# Reshaping a nanobody against a head decoration protein

The starting design was a 115-residue nanobody, modelled with all three binding loops resting on a patch of loops and strands of a head decoration protein from Enterobacterales.

Target: MAHIEEFVHHQPLGGSDDANTAIGAAEIAADTPALTPLMLDATKGLLMPWDGANAGTAIGVLALNVTAGQASVTYYKSGTFRTSDLLWPAGLSAEQKQNAFVGSAVSVN

Starting nanobody: QLQLVESGGGLVQAGGSMRLSCAASRNIGIYYMGWHRQAPGKQRELVAKIPYSRIDYADSVKGRFTISRDNTKNTVYLQMNSLKVEDTAVYYCAAYDYWEGKEYWGQGTQVTVSS

Backbone model:
Amino acid sequence: MAHIEEFVHHQPLGGSDDANTAIGAAEIAADTPALTPLMLDATKGLLMPWDGANAGTAIGVLALNVTAGQASVTYYKSGTFRTSDLLWPAGLSAEQKQNAFVGSAVSVN
Amino acid sequence: QLQLVESGGGLVQAGGSMRLSCAASRNIGIYYMGWHRQAPGKQRELVAKIPYSRIDYADSVKGRFTISRDNTKNTVYLQMNSLKVEDTAVYYCAAYDYWEGKEYWGQGTQVTVSS
């Protein structure tokens, strides 16, 4: 019993997340502002703006503005973001935004 | 507000090539750009989309058509090679605003491929 709890490293609601960045290969088709949610293209595995269609498929947040055609991007792979600070694709409900990153190291509140 | 005007259509022999242009009334850098077509009696179909995904070409045009853009000229192009009679259609330029959800369409340009 006790060592099972020692193996669990989750932060309950009182913990804090640090935002960590990475550089990733991307296929960006239009000028894209920082704080746009990102996903991986299912075919190529390249970073691109999250399509808004499937819950739990957003995996990061763009950290810097990019111009169309940039082959790599800097993005947050983890961290907690205010929902209102992110630049969402059009047409999402509050629930879709809340659940966009479920299963990733990114959280929204 | 955003206006799109297509040009470059016309008559071409099967096996030939043609380049369509789409001139935009303002900066197109933030728009996802695409080309659609509508053959007589058919529904409008996607032909090529800005490389939101590299799979944005319709299967029927892969390897033959290439979309490109020149943001300094606010212009989008569709290079069409190895044209077939079934490519005959009115071709429309479209722009999509990912964050606002708005779509903008041009008036269309006729492409006719004769055998």

Every structure and outcome here came from computation, with nothing measured in an experiment. Numbering runs sequentially along each chain, and residues are the nanobody's unless assigned to the target.

In CDR1, Gly29 made a backbone hydrogen bond with target Asp31, and Tyr32 lay against target Ala30. In CDR2, Tyr52 covered target Met48 and Asp51, while Pro51 met target Ala29, whose backbone also bonded to framework Arg69.

In CDR3, Tyr98 nestled among target Thr36, Pro49, Trp50 and Pro89, hydrogen-bonding to the target backbone at Trp50 and Ala90. Trp99 leaned on target Thr32, Pro33 and Leu87. Each step was compared with the best design so far, called the reference.

## Step 1: I55N and G101W

With I55N and G101W, the design came out behind in the prediction. Ile55 had made no lasting contact, and Gly101 had only grazed target Ala90. The variant could not be placed reliably. A bulky tryptophan may have disturbed CDR3, but the contacts offered little explanation.

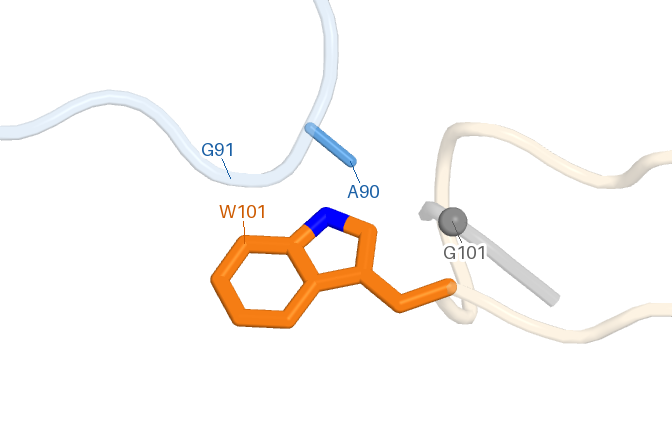
G101W overlaid on the earlier pose near target Ala90 and Gly91, with the old residue gray, the new orange and the target blue. The close-ups each come from a single predicted structure, whose polar contacts are dashed; the text counts only contacts that most of the models share.

## Step 2: G29I, I30M, Y31F and Y32E

The CDR1 changes G29I, I30M, Y31F and Y32E made the modelled interface deteriorate sharply. This stretch had lain along target Ala30 and Asp31, and now no dependable pose emerged. Isoleucine may have restricted the backbone that bonded to target Asp31, while glutamate may have repelled that acidic residue.

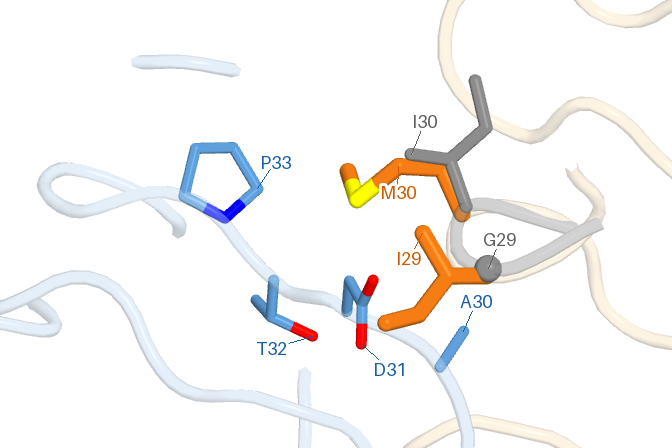
G29I and I30M overlaid on the earlier pose, beside target Ala30 through Pro33.

## Step 3: Y32R and Y52R

Y32R with Y52R fell far behind in the prediction. The tyrosines had covered target Ala30, Met48 and Asp51, and the variant had no convincing placement. Flexible, charged arginines probably suited this partly nonpolar surface poorly, despite its aspartate.

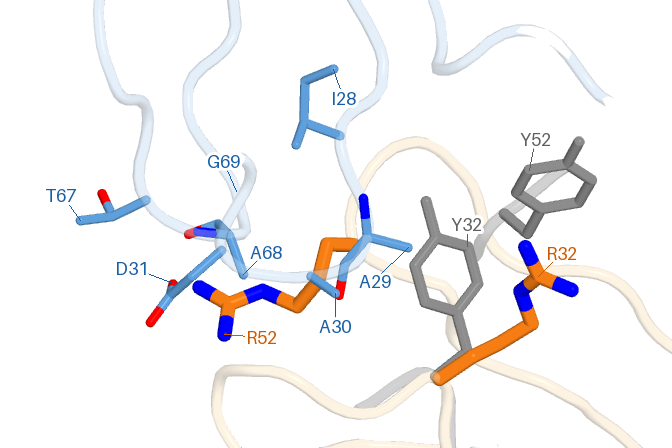
Y32R and Y52R overlaid on the earlier pose, with target Ile28 through Asp31 and Thr67 through Gly69.

## Step 4: I55T and W99F

The modelled interface improved with I55T and W99F, and this design became the reference. Phe99 kept the contacts with target Pro33 and Leu87 and added target Trp88, giving up target Thr32 and tryptophan's hydrogen bond to the target Leu87 backbone. Position 55 still had no regular partner, so a better-fitting ring was the likelier cause, although neither change was tested alone.

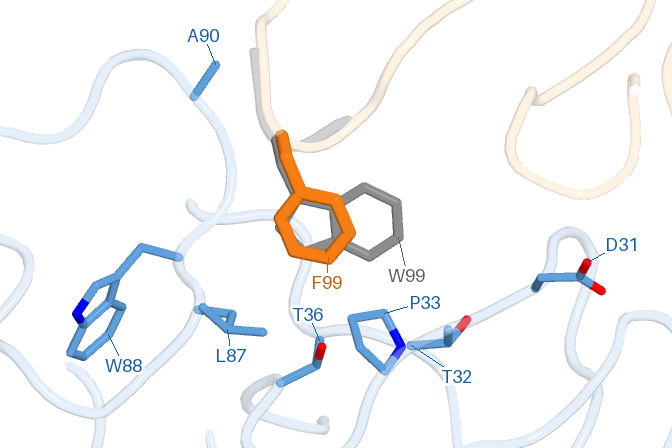
W99F among target Thr32, Pro33, Leu87 and Trp88.

## Step 5: I30H, Y31I, Y32F and I50L

Together, I30H, Y31I, Y32F and I50L put the design far behind in the prediction. Tyr32 had rested on target Ala29 and Ala30, while the other three had skimmed that loop. Histidine's polarity or the lost tyrosine hydroxyls might have mattered, but the new pose was too uncertain to tell.

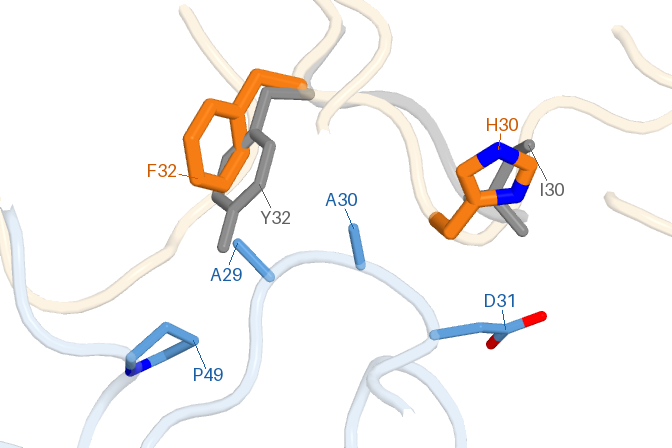
Y32F and I30H overlaid on the earlier pose, near target Ala29, Ala30, Asp31 and Pro49.

## Step 6: F99L and E100D

After F99L and E100D, the modelled interface deteriorated greatly. Phe99 had sat against target Pro33, Leu87 and Trp88, whereas Glu100 had hardly reached target Ala90. No reliable pose remained, suggesting that leucine, though hydrophobic, could not replace a broad aromatic face.

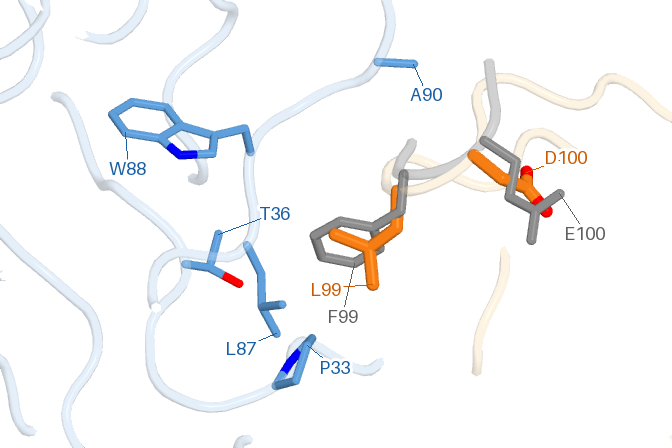
F99L and E100D beside target Pro33, Leu87, Trp88 and Ala90.

## Step 7: Y31F, I50K, Y98P and F99L

The combination of Y31F, I50K, Y98P and F99L came out far behind in the prediction, with no trustworthy placement. Tyr31 and Ile50 had been marginal contacts, so losing both CDR3 rings was probably the greater cost. Proline could offer neither Tyr98's reach toward target Trp50 nor a backbone NH for hydrogen bonding.

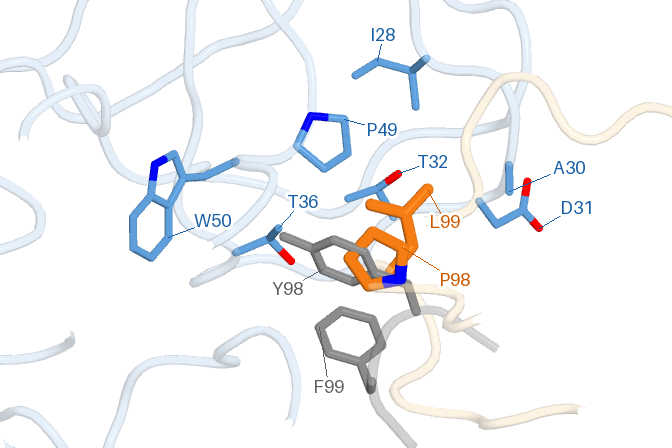
Y98P and F99L with target Thr32, Thr36, Pro49 and Trp50.

## Step 8: I30L and E100N

I30L with E100N came out ahead in the prediction, and both were carried forward. Ile30 had only brushed the target, but Leu30 settled against target Ala30 and Pro49, perhaps because its branch sits farther from the backbone. Asn100, like the glutamate, scarcely met target Ala90.

The pose also shifted. Gly29 lost its bond to target Asp31, and Tyr32 left target Ala29 and Ala30 to hydrogen-bond with the target Asp51 backbone. Asn27 bonded to the target Ala29 backbone, and Tyr52 reached target Pro49. The gain may have reflected this whole rearrangement.

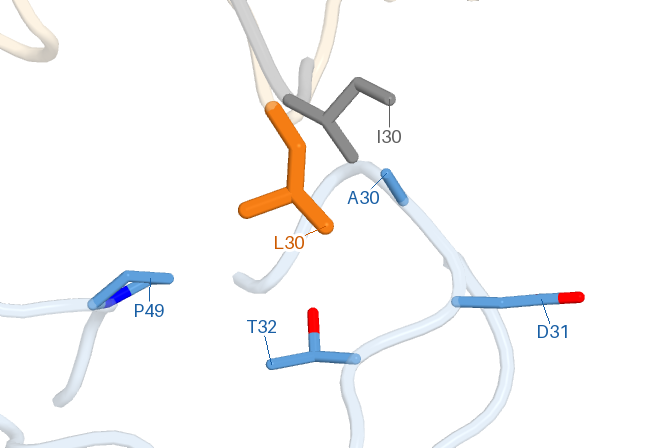
I30L near target Ala30 and Pro49, with the old binder overlaid on the new pose.

## Step 9: Y96E and N100T

Y96E and N100T left the prediction about level, so the reference stayed. Position 96 had no consistent partner before or after, and Thr100 remained at the fringe of target Ala90. Neither side chain seemed to contribute much.

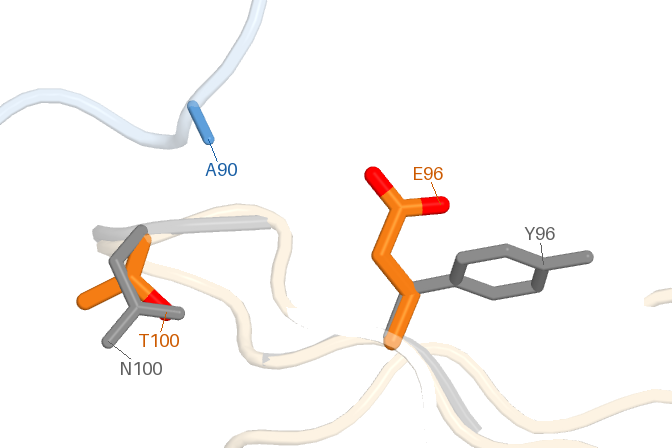
N100T and Y96E with target Ala90.

## Step 10: L30Y, Y52I, Y98G and N100M

The modelled interface deteriorated severely under L30Y, Y52I, Y98G and N100M. Leu30, Tyr52 and Tyr98 had all converged on target Pro49, and the variant found no secure position. Enlarging one side chain while removing two rings plausibly broke up that cluster.

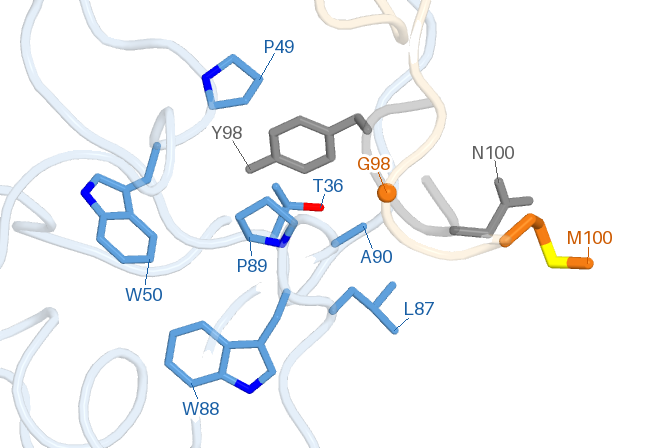
Y98G and N100M overlaid on the earlier pose, near target Pro49, Trp50, Pro89 and Ala90.

## Step 11: N27L, G29L, Y32R and Y98M

Next came N27L, G29L, Y32R and Y98M, which landed far behind in the prediction. Asn27, Tyr32 and Tyr98 had bonded to the target backbone at Ala29, Asp51 and Trp50, respectively. Leucine and methionine side chains cannot donate such hydrogen bonds, which may partly explain why the pose became uncertain.

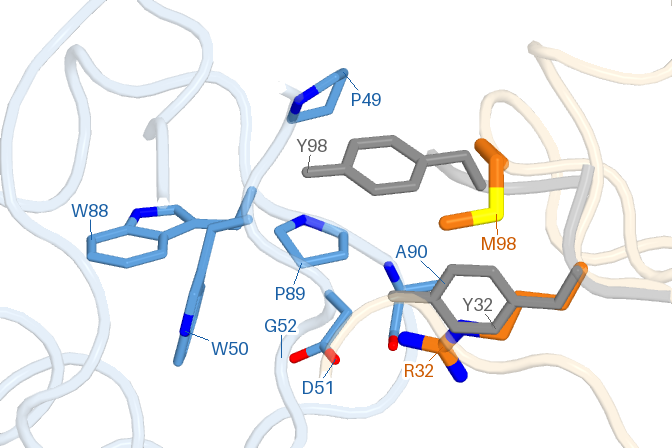
Y98M and Y32R overlaid on the earlier pose, near target Pro49, Trp50, Asp51 and Pro89.

## Step 12: P51I, Y52F, N100T and K102E

With P51I, Y52F, N100T and K102E, the modelled interface improved, and all four entered the reference. Tyr52 had contacted target Met48 and Pro49, and Phe52 added target Met39 and Asp51. Without a hydroxyl, the ring may have fitted better against the methionines. Positions 51 and 100 stayed peripheral and 102 had no steady partner, though replacing proline could also have relaxed CDR2.

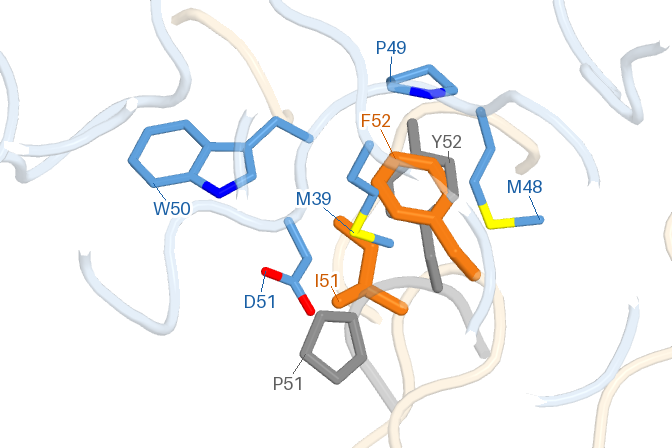
Y52F and P51I beside target Met39, Met48, Pro49 and Asp51.

## Step 13: Y98V and F99V

Y98V and F99V sent the design far behind in the prediction. The two rings had spanned target Pro33, Pro49, Trp50, Leu87 and Pro89. Short, branched valines probably could not cover that surface, and no credible pose was found.

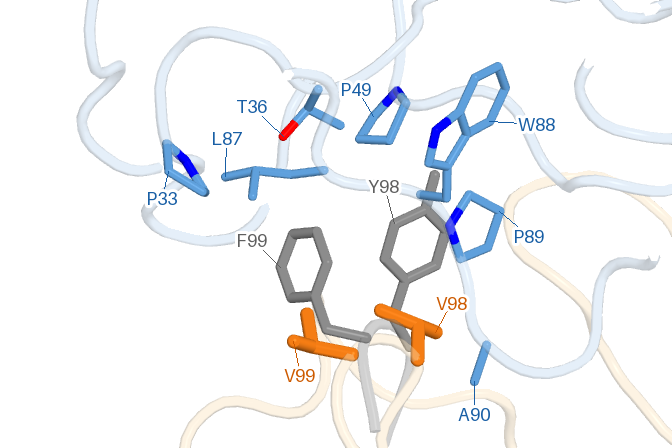
Y98V and F99V overlaid on the earlier pose, among target Pro33, Pro49, Leu87 and Pro89.

## Step 14: G29N and S53T

Pairing G29N with S53T caused a large deterioration in the modelled interface. Thr53 kept serine's hydrogen bond to target Asp41, and Asn29 pressed against target Ala29, which glycine had only grazed. However, Asn27, Leu30 and framework Asn71 lost their packing against target Ala30, Thr32 and Ala29, respectively. The added side chain at 29 may have displaced its neighbours.

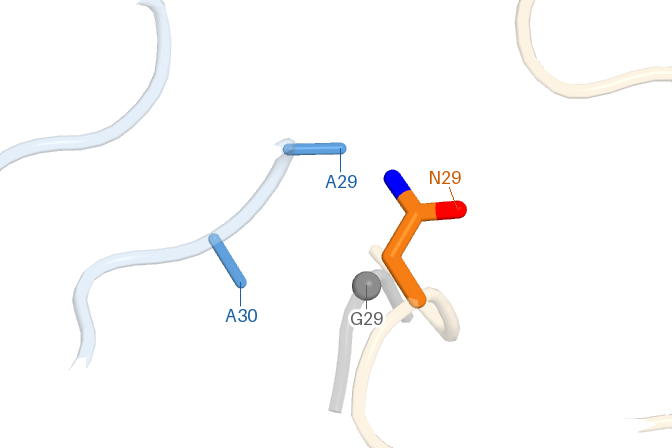
G29N beside target Ala29 and Ala30.

## Step 15: F52Y and Y98S

The design carrying F52Y and Y98S trailed far behind in the prediction and could not be positioned with confidence. Earlier references had accommodated Tyr52, so suspicion fell on Ser98. It retained a hydroxyl but lacked the ring that had lain against target Pro49, Trp50 and Pro89.

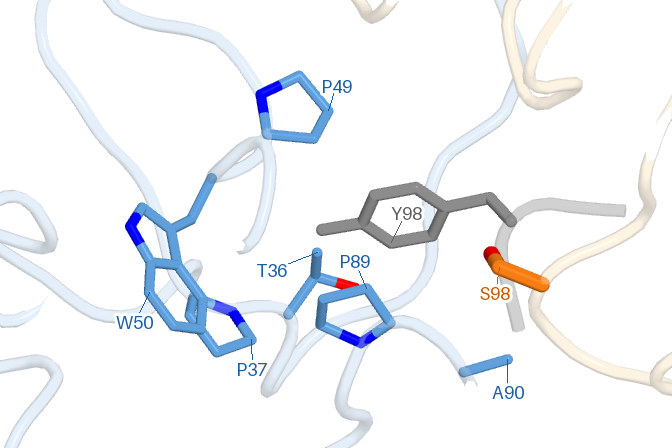
Y98S overlaid on the earlier pose, near target Pro49, Trp50 and Pro89.

## Step 16: R54H and Y98P

With R54H and Y98P, the modelled interface deteriorated steeply, leaving no dependable pose. Arg54 had formed a salt bridge with target Asp51 and rested on target Ala53. Shorter, mostly neutral histidine was unlikely to do the same, although losing Tyr98's ring and hydrogen bonds might have been enough alone.

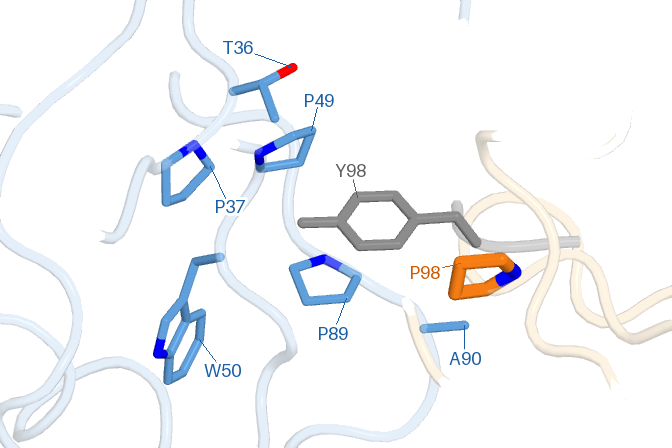
Y98P overlaid on the earlier pose, near target Pro49, Trp50, Pro89 and Ala90.

## What this target wanted from a binder

The best design came from step 12. Carrying I30L, P51I, Y52F, I55T, W99F, E100T and K102E, it finished far ahead of the start in the prediction, with a confidently modelled interface.

Final nanobody: QLQLVESGGGLVQAGGSMRLSCAASRNIGLYYMGWHRQAPGKQRELVAKIIFSRTDYADSVKGRFTISRDNTKNTVYLQMNSLKVEDTAVYYCAAYDYFTGEEYWGQGTQVTVSS

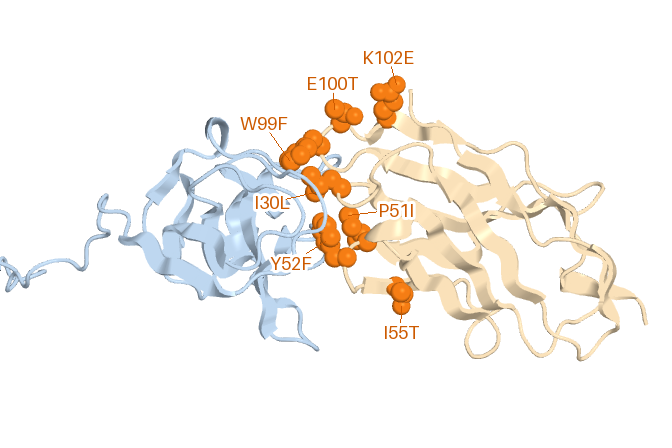
The final complex, with the target pale blue, the binder pale orange and side chains that differ from the start as orange spheres.

The predictions favored hydrophobic side chains around target Pro49: leucine at 30, phenylalanine at 52 extending toward target Met39 and Met48, and tyrosine at 98, which also bonded to the target backbone. Beside them, they favored phenylalanine at 99 against target Pro33 and Leu87.

Polar contacts completed the modelled site. Asn27 and Tyr32 bonded to the target backbone, while Ser53 and Arg54 paired with target Asp41 and Asp51. Positions 96 and 100 appeared more forgiving.

The predictions disfavored designs that replaced Tyr98 or Tyr32, removed the aromatic ring at 99, or gave Gly29 a side chain. Because changes always came in groups, each of these preferences remained an inference.